Side-chain substitutions in a minibinder against an Anaerotignum dinitrogenase iron-molybdenum cofactor protein

The chemical problem at this site was to cover nonpolar surface without leaving the polar groups around it short of partners. On the target, a dinitrogenase iron-molybdenum cofactor protein from Anaerotignum, loops rich in glycine, proline and serine lay beside helices bearing alanine, threonine and aromatic side chains, with charged residues nearby. Burying such a mixed surface releases water from the hydrocarbon, but also strips it from hydroxyls and exposed backbone.

The target sequence, possibly a single domain of the protein, was: MKIAIAVEQKTVSAHFGKCPEFLIADIKGGKLIQSETLLIPKHSPGSVPELLHSKKIQRILCGGMGTTAAAFFHTYGIQVITGVTGDVNQALNAFMNGTLLANGPSFCTPGSKGC

The starting design was a helical minibinder of 75 residues: QRYRELFKNEEFRGEFIRLYIEYIRRHKAERGPPSDADYRRFFRLAVREVARKYGLSSEEAAALAKLFAEDMFDQ

Backbone model:
Amino acid sequence: MKIAIAVEQKTVSAHFGKCPEFLIADIKGGKLIQSETLLIPKHSPGSVPELLHSKKIQRILCGGMGTTAAAFFHTYGIQVITGVTGDVNQALNAFMNGTLLANGPSFCTPGSKGC
Amino acid sequence: QRYRELFKNEEFRGEFIRLYIEYIRRHKAERGPPSDADYRRFFRLAVREVARKYGLSSEEAAALAKLFAEDMFDQ
Repeated sequence: MKIAIAVEQKTVSAHFGKCPEFLIADIKGGKLIQSETLLIPKHSPGSVPELLHSKKIQRILCGGMGTTAAAFFHTYGIQVITGVTGDVNQALNAFMNGTLLANGPSFCTPGSKGC
Repeated sequence: QRYRELFKNEEFRGEFIRLYIEYIRRHKAERGPPSDADYRRFFRLAVREVARKYGLSSEEAAALAKLFAEDMFDQ
């Protein structure tokens, strides 16, 4: 399984649309096989979902994400997991161990309260 | 405003996203990875094309494209 974690300053980013990097982790049998840091110096509309799809990502973990971005991931068949916080390595370990505490899919629109 | 309802409409959003993805796919096959300018152009083109099918004016299409872009970047 290959996943992406939105990263800002070594923590899980609260804002998918603005995060400067992703940790791409290839996981098999509950173990990390390899990982890669993907830097995003500039977010173009739709570019990150397309890029992550091209890297065969199956799940994306972040703190929050808007509904348009989530719809792109849904169209690509990528599961969105929001409500993830804290240290990136701890979140990765919790994901691999099945102990990750997170909310299911969460969508925000412009003008909506609370994302 | 009618375009605000279309922004919330799943079928409309899906049509826009699929068209945008097709623009990107064709570009990659012919020219390789899109530039930032390519992504922005295809985003605007896809929104405008689907908005026109739904009878929106150029001004309404521009406003709708802005809504989609803001939603992608604000969260």

All structures and binding effects described here were computed, and none should be taken as an experimental result. Each mutant was made from the best design up to that point, called the reference, and compared with it. The starting design was the first reference.

M72K, in the binder's fourth helix, caused a large predicted loss. The methionine had lain among target P45, G46, T68, A69 and F72, spanning a loop and a helix. With lysine there, the binder could not be placed reliably on the target. Lysine is similarly long and flexible but ends in a charge, and the likely cost was burying that charge in a mostly nonpolar site with no acidic partner.

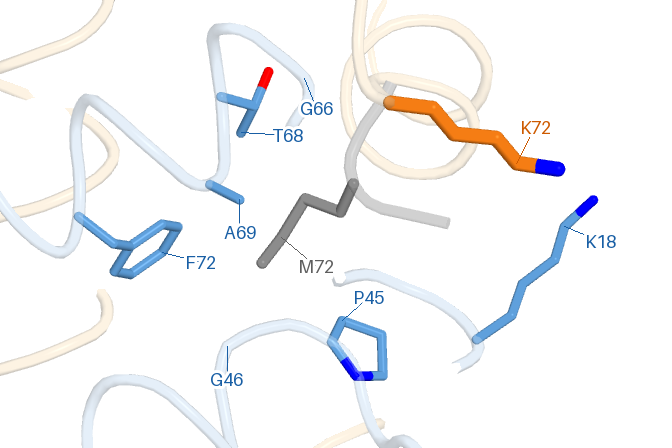
M72K is overlaid on the reference pose near target P45, G46, T68, A69 and F72, with the old side chain in gray, the new one in orange and target residues in blue. Only one of the repeated predictions is pictured each time, with dashes for its possible hydrogen bonds; only those that persist from model to model count as bonds in the text.

Combining F73H, D74Q and Q75D at the binder's C-terminus reduced predicted binding. F73 had rested against target H43, S44 and P45, whereas histidine only grazed G17, K18 and H43. Binder position 74 stayed marginal, and D75 preserved the backbone hydrogen bonds to target F16 and G17. Elsewhere, binder D71 lost its contact with target G66 and its bond to the T67 backbone. The missing phenylalanine packing was a plausible cause, though this mutant could not separate the substitutions.

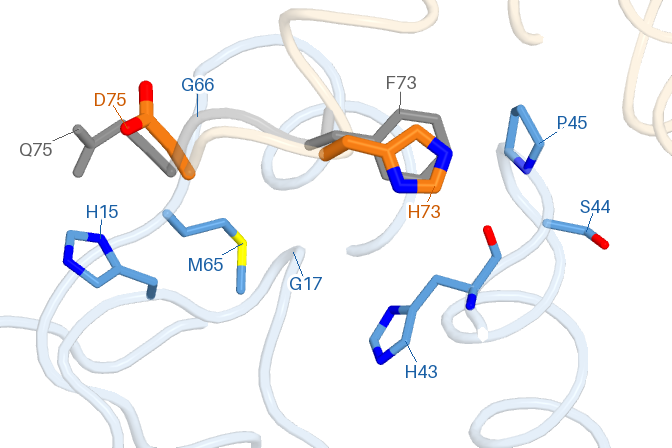
Q75D and F73H are shown with target G17, H43, S44, P45, M65 and G66.

F73N, made alone, underperformed in silico. The small, polar asparagine left the target's H43 to P45 stretch and only brushed G17 and K18. In the binder's third helix, D36 also lost its salt bridge to target K42, and R40 came away from target P45. This suggested that nonpolar bulk at position 73 helped seat the binder along that whole loop.

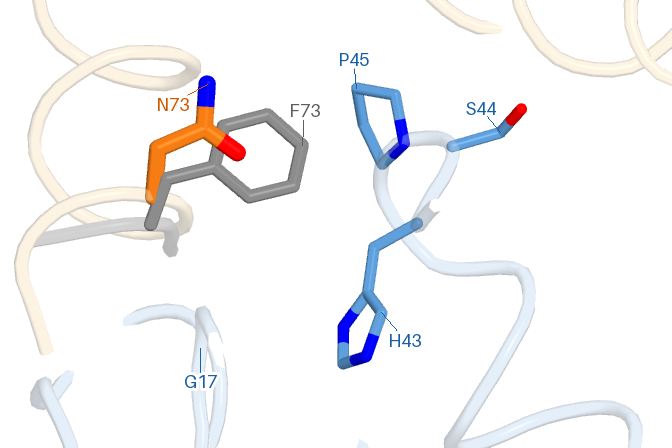
F73N is shown beside target G17, H43, S44 and P45.

With I17W and K28N in the second helix and D71H in the fourth, predicted binding was much weaker. I17 had covered target A71, F72 and T75, and K28 had formed a salt bridge with target E50. D71 had hydrogen-bonded to the backbone and side chains of target T67 and T68, at the start of a helix, where exposed amide groups suit a carboxylate. The mutant gave no dependable bound structure, so crowding by tryptophan and the loss of either polar interaction all remained possible causes.

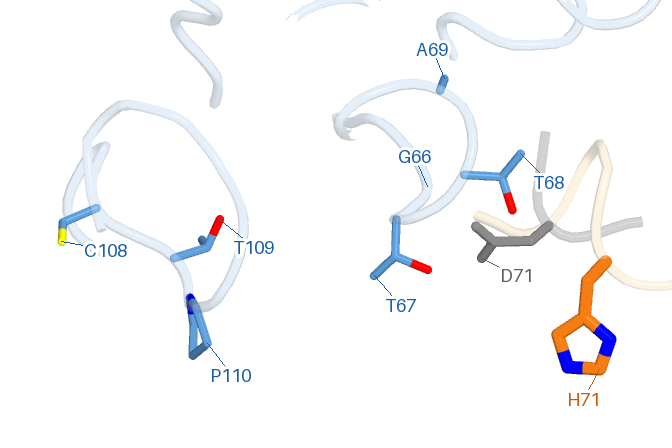
D71H appears with target G66, T67, T68, A69 and C108 to P110.

The mutant carrying D36N and Y39F in the third helix and Q75V at the terminus showed a predicted loss. N36 still hydrogen-bonded to target S44 but, being neutral, gave up the salt bridge with K42. F39 lay against target G46, S47 and E50 without the hydroxyl that had bonded to E50. V75 reached target C108 and C115 but lost the backbone bond to target F16. The new packing apparently failed to make up for the polar interactions removed.

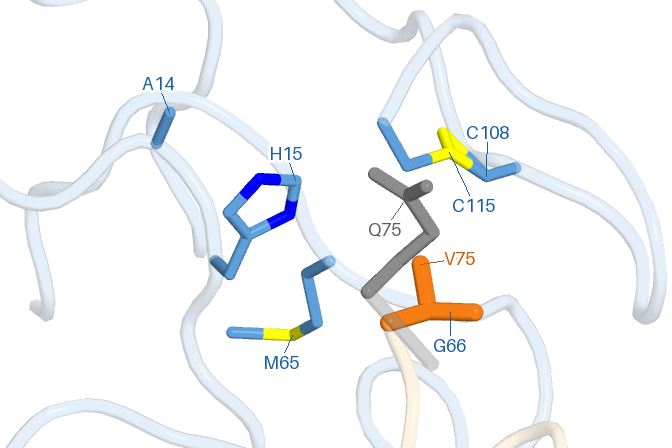
Q75V is shown among target H15, M65, G66, C108 and C115.

Predicted binding was reduced when R40I and F43Y, both in the third helix, were combined with Q75M. R40 and F43 had both touched target P45, and Q75 had lain against target M65 and G66. Removing the arginine might have eased its repulsion with target K42, but any such benefit did not show in this combination. The modelled complex was too uncertain to reveal which substitution was costly.

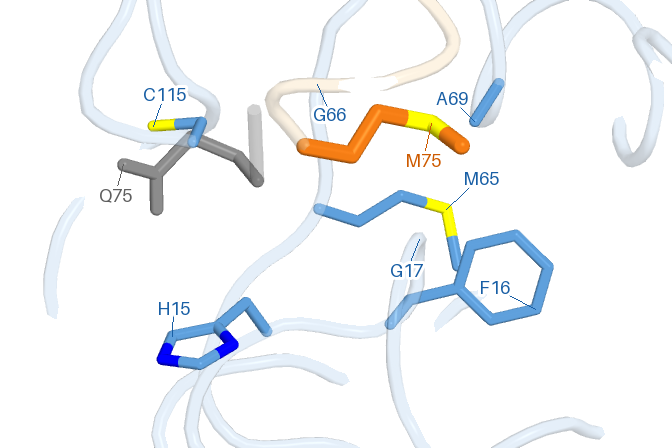
Q75M is drawn with target H15, F16, G17, M65 and G66.

I21L, Y39D and E70K, spread over the second, third and fourth helices, together underperformed in silico. L21 kept contact with target Y76 and exchanged T75 for F72, while binder position 70 had no persistent contact before or after. D39 bonded to target S44 and touched P45, but the tyrosine's hydrogen bond to target E50 was gone. Replacing that glutamate's partner with another negative charge may have contributed to the loss.

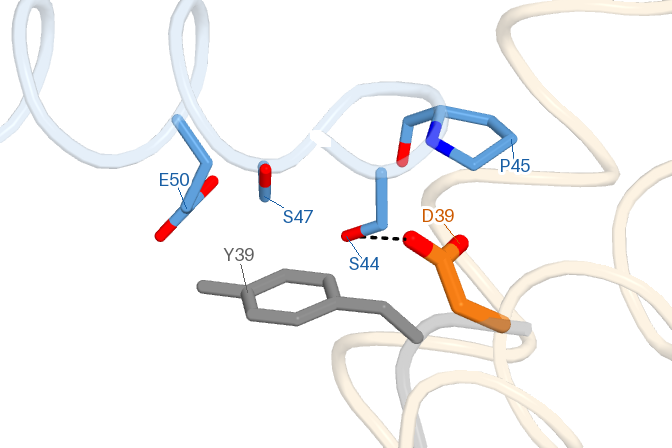
Y39D is shown near target S44, P45, S47 and E50.

The single substitution Q75N improved predicted binding. Shorter by a methylene group, the terminal asparagine kept the backbone hydrogen bonds to target F16 and G17 and the contact with G66, but no longer leaned on M65. A compact amide may have fitted more easily between these loops, although no new contact explained the gain. This mutant became the reference, and N75 was carried forward.

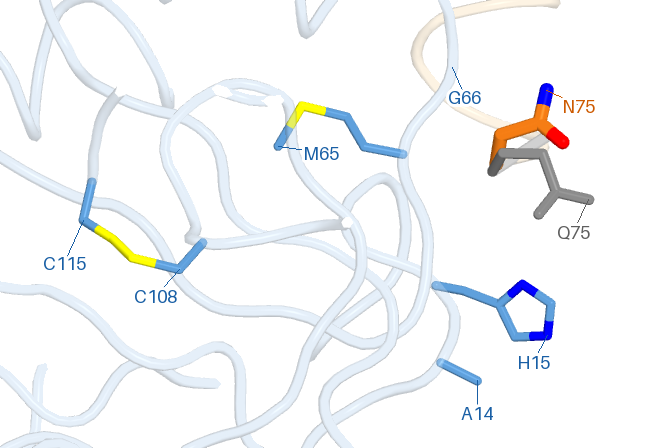
Q75N appears beside target H15, M65, G66, C108 and C115.

I21Y, in the second helix, made predicted binding much weaker than that of the new reference. Isoleucine had sat against target T75 and Y76. Tyrosine reached target G46, E50, F72 and Y76 and even hydrogen-bonded to the G46 backbone. However, binder F16, Y20 and I24 lost their respective contacts with target F72, G46 and E50. The larger ring seemed to win its contacts by displacing its neighbours, a reminder to judge a substitution across the whole helix face.

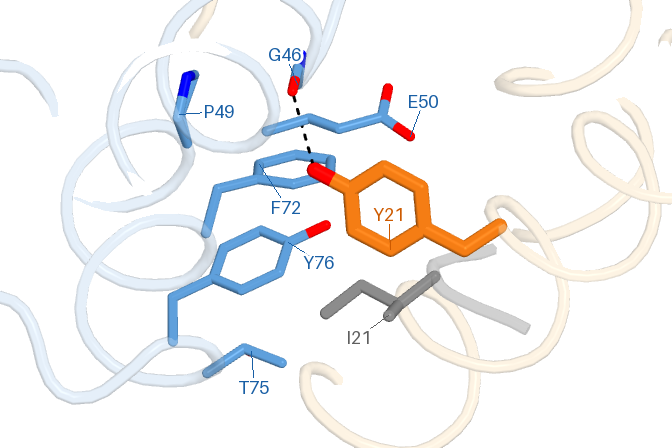
I21Y is shown with target G46, E50, F72, T75 and Y76.

Changing consecutive fourth-helix residues with D71Q, M72T and F73V produced a large predicted loss. In the reference, this segment had joined the hydrogen bonds at target T67 and T68 to the packing around target P45 and F72. No trustworthy arrangement emerged for the mutant. Glutamine lacked the aspartate's charge, and threonine and valine, both short and branched near the backbone, probably filled less space and suited the helix less well.

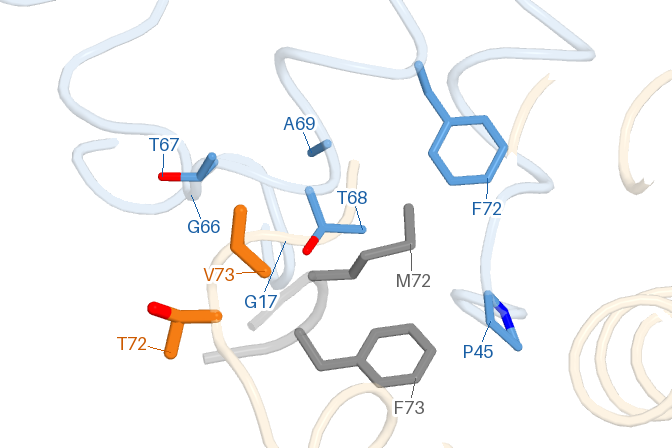
M72T and F73V are overlaid on the reference pose near target P45, G66, T67, T68, A69 and F72.

The combination of I17M, D36L and F68T underperformed by a wide margin in silico. Binder I17 and F68 had both met the target helix running from T68 to T75, while D36 had engaged target K42 and S44. Leucine could supply neither that salt bridge nor that hydrogen bond. The mutant's position on the target was unresolved, however, and the loss could not be assigned to one change.

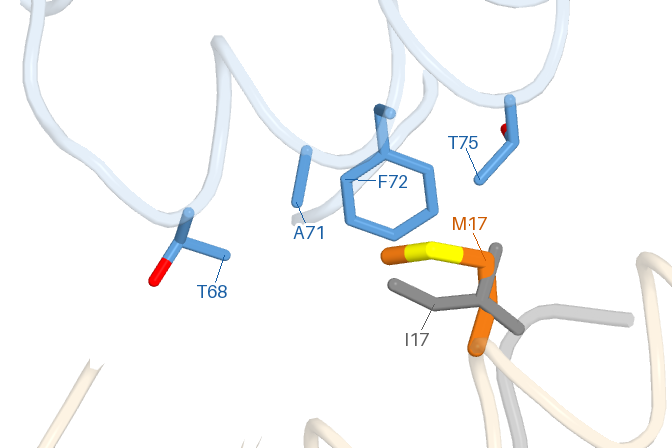
I17M is drawn beside target T68, A71, F72 and T75.

Predicted binding was greatly reduced by I17W together with F43M and D74W. I17 had fitted against target A71, F72 and T75, F43 had contacted target P45 and F72, and D74 had only skimmed target H15 and K18. The new contacts could not be read with any assurance. Both mutants containing W17 fared very poorly, consistent with limited room there, but each carried other substitutions.

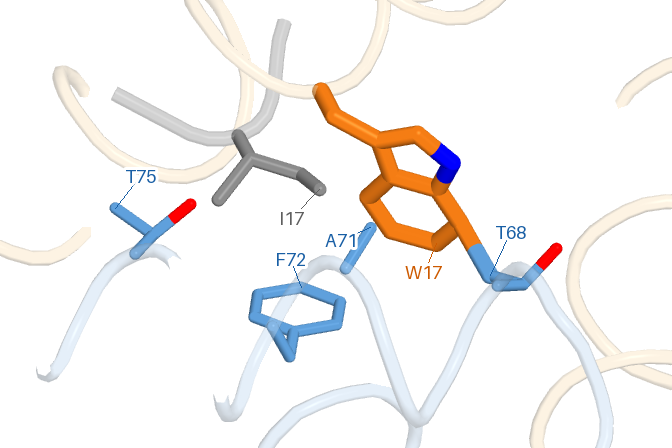
I17W is shown against target T68, A71, F72 and T75.

F43L alone, in the third helix, gave weaker predicted binding. Leucine still touched target P45 but no longer reached F72. Binder F16 also lost contact with target F72, and binder D71 lost its bond to the target T67 backbone, although N75 gained a backbone bond to target G66. The phenyl ring's reach probably helped hold the nonpolar cluster together.

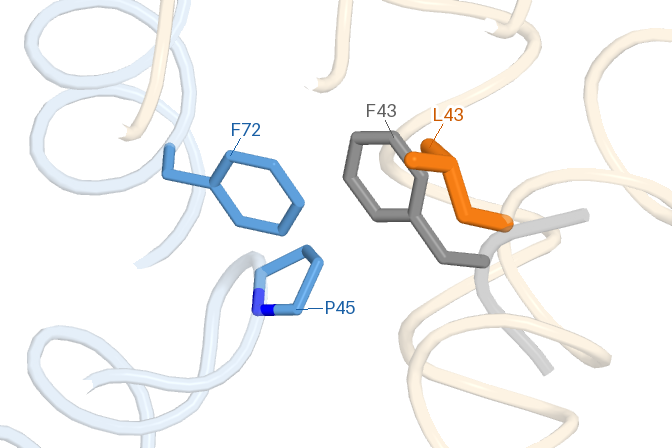
F43L appears with target P45 and F72.

F73L, in the fourth helix, left predicted binding essentially unchanged. Leucine kept the packing against target H43 and P45 and gave up only S44. Set beside the asparagine result, this implied that a sizeable nonpolar side chain was enough here and that an aromatic ring was optional. The reference retained F73.

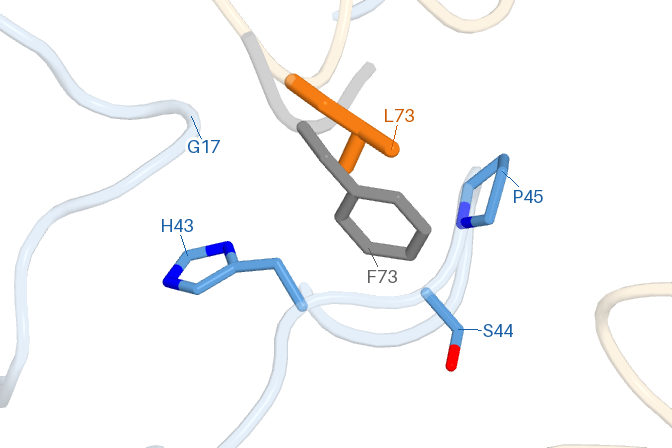
F73L is shown next to target G17, H43, S44 and P45.

A large predicted loss followed from R13Y, in the second helix, combined with Y39F and F43L. The binder shifted on the target. Y13 hydrogen-bonded to target T68 in place of the arginine's contact with A71, F39 lacked the bond to target E50, and L43 had no lasting contact. The salt bridge from binder D36 to target K42 also broke. Since F43L alone had cost less, the other substitutions, singly or together, probably loosened the third helix further.

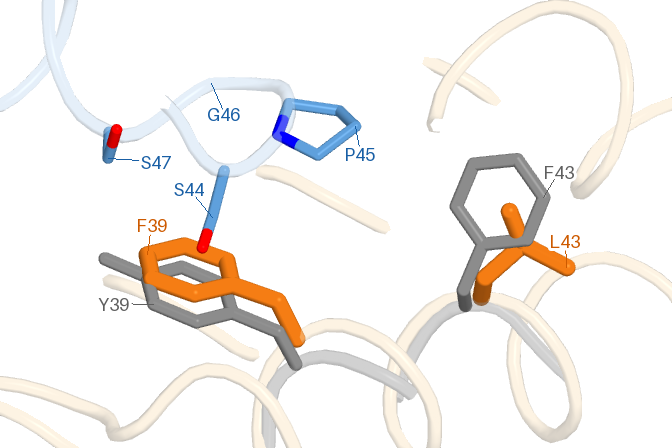
Y39F and F43L are shown near target S44, P45, G46 and S47, with the reference binder overlaid on the mutant's pose.

The second-helix mutant R13M, I17V and I24M outperformed the reference in silico. M13 kept the contact with target A71, V17 still covered target A71, F72 and T75, and M24 only brushed target E50. The clearest additions lay elsewhere, as F7 in the binder's first helix met target T67, T109 and P110, while binder I21 and M72 gave up target T75 and G46 respectively. Less bulk at positions 13 and 17 may have let the first helix approach, but no substitution was tested alone. All three were kept.

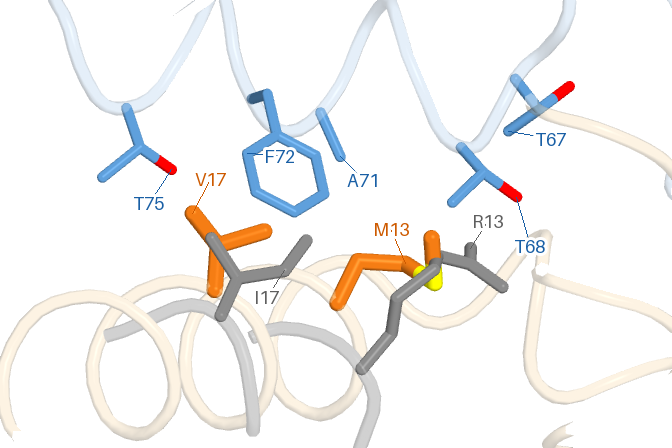
I17V and R13M are drawn with target T67, T68, A71, F72 and T75.

That mutant was the best design overall. It differed from the start by R13M, I17V, I24M and Q75N, its interface was confidently modelled, and its predicted binding was much stronger than that of the starting design.

Its sequence was: QRYRELFKNEEFMGEFVRLYIEYMRRHKAERGPPSDADYRRFFRLAVREVARKYGLSSEEAAALAKLFAEDMFDN

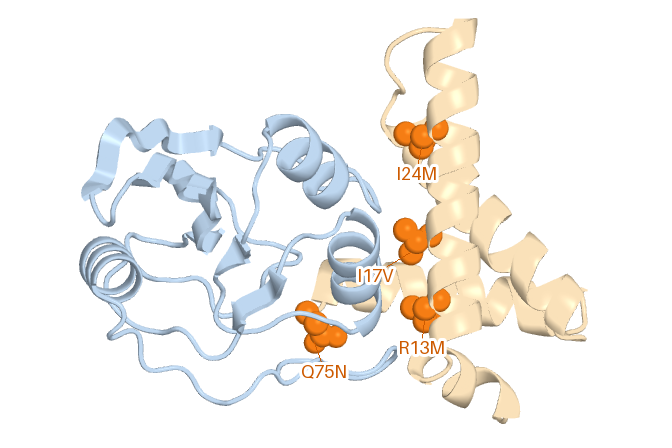
The whole final complex is shown with the target in pale blue, the binder in pale orange and the side chains that differ from the start as orange spheres.

Taken together, the predictions favored a nonpolar core over target P45 and F72, formed by binder F16, Y20, F43 and M72, with Y20 also bonding to the P45 backbone. Single substitutions supported methionine over a charged residue at binder position 72, phenylalanine over leucine at 43, either of those over a small polar residue at 73, and isoleucine over a bulky tyrosine at 21. On the weaker evidence of combined substitutions, position 17 suited valine or isoleucine, positions 13 and 24 accepted methionine, and F7 could extend the interface to target T109 and P110.

Around that core, the predictions favored matched polar partners: binder D71 for target T67 and T68, D36 for target K42 and S44, Y39 and K28 for target E50, and a terminal asparagine whose backbone met target F16. Of these positions, only 75 was varied in isolation. The changes to avoid were charge in the core, added aromatic bulk along the second helix, and trading those salt bridges and hydrogen bonds for extra nonpolar contact.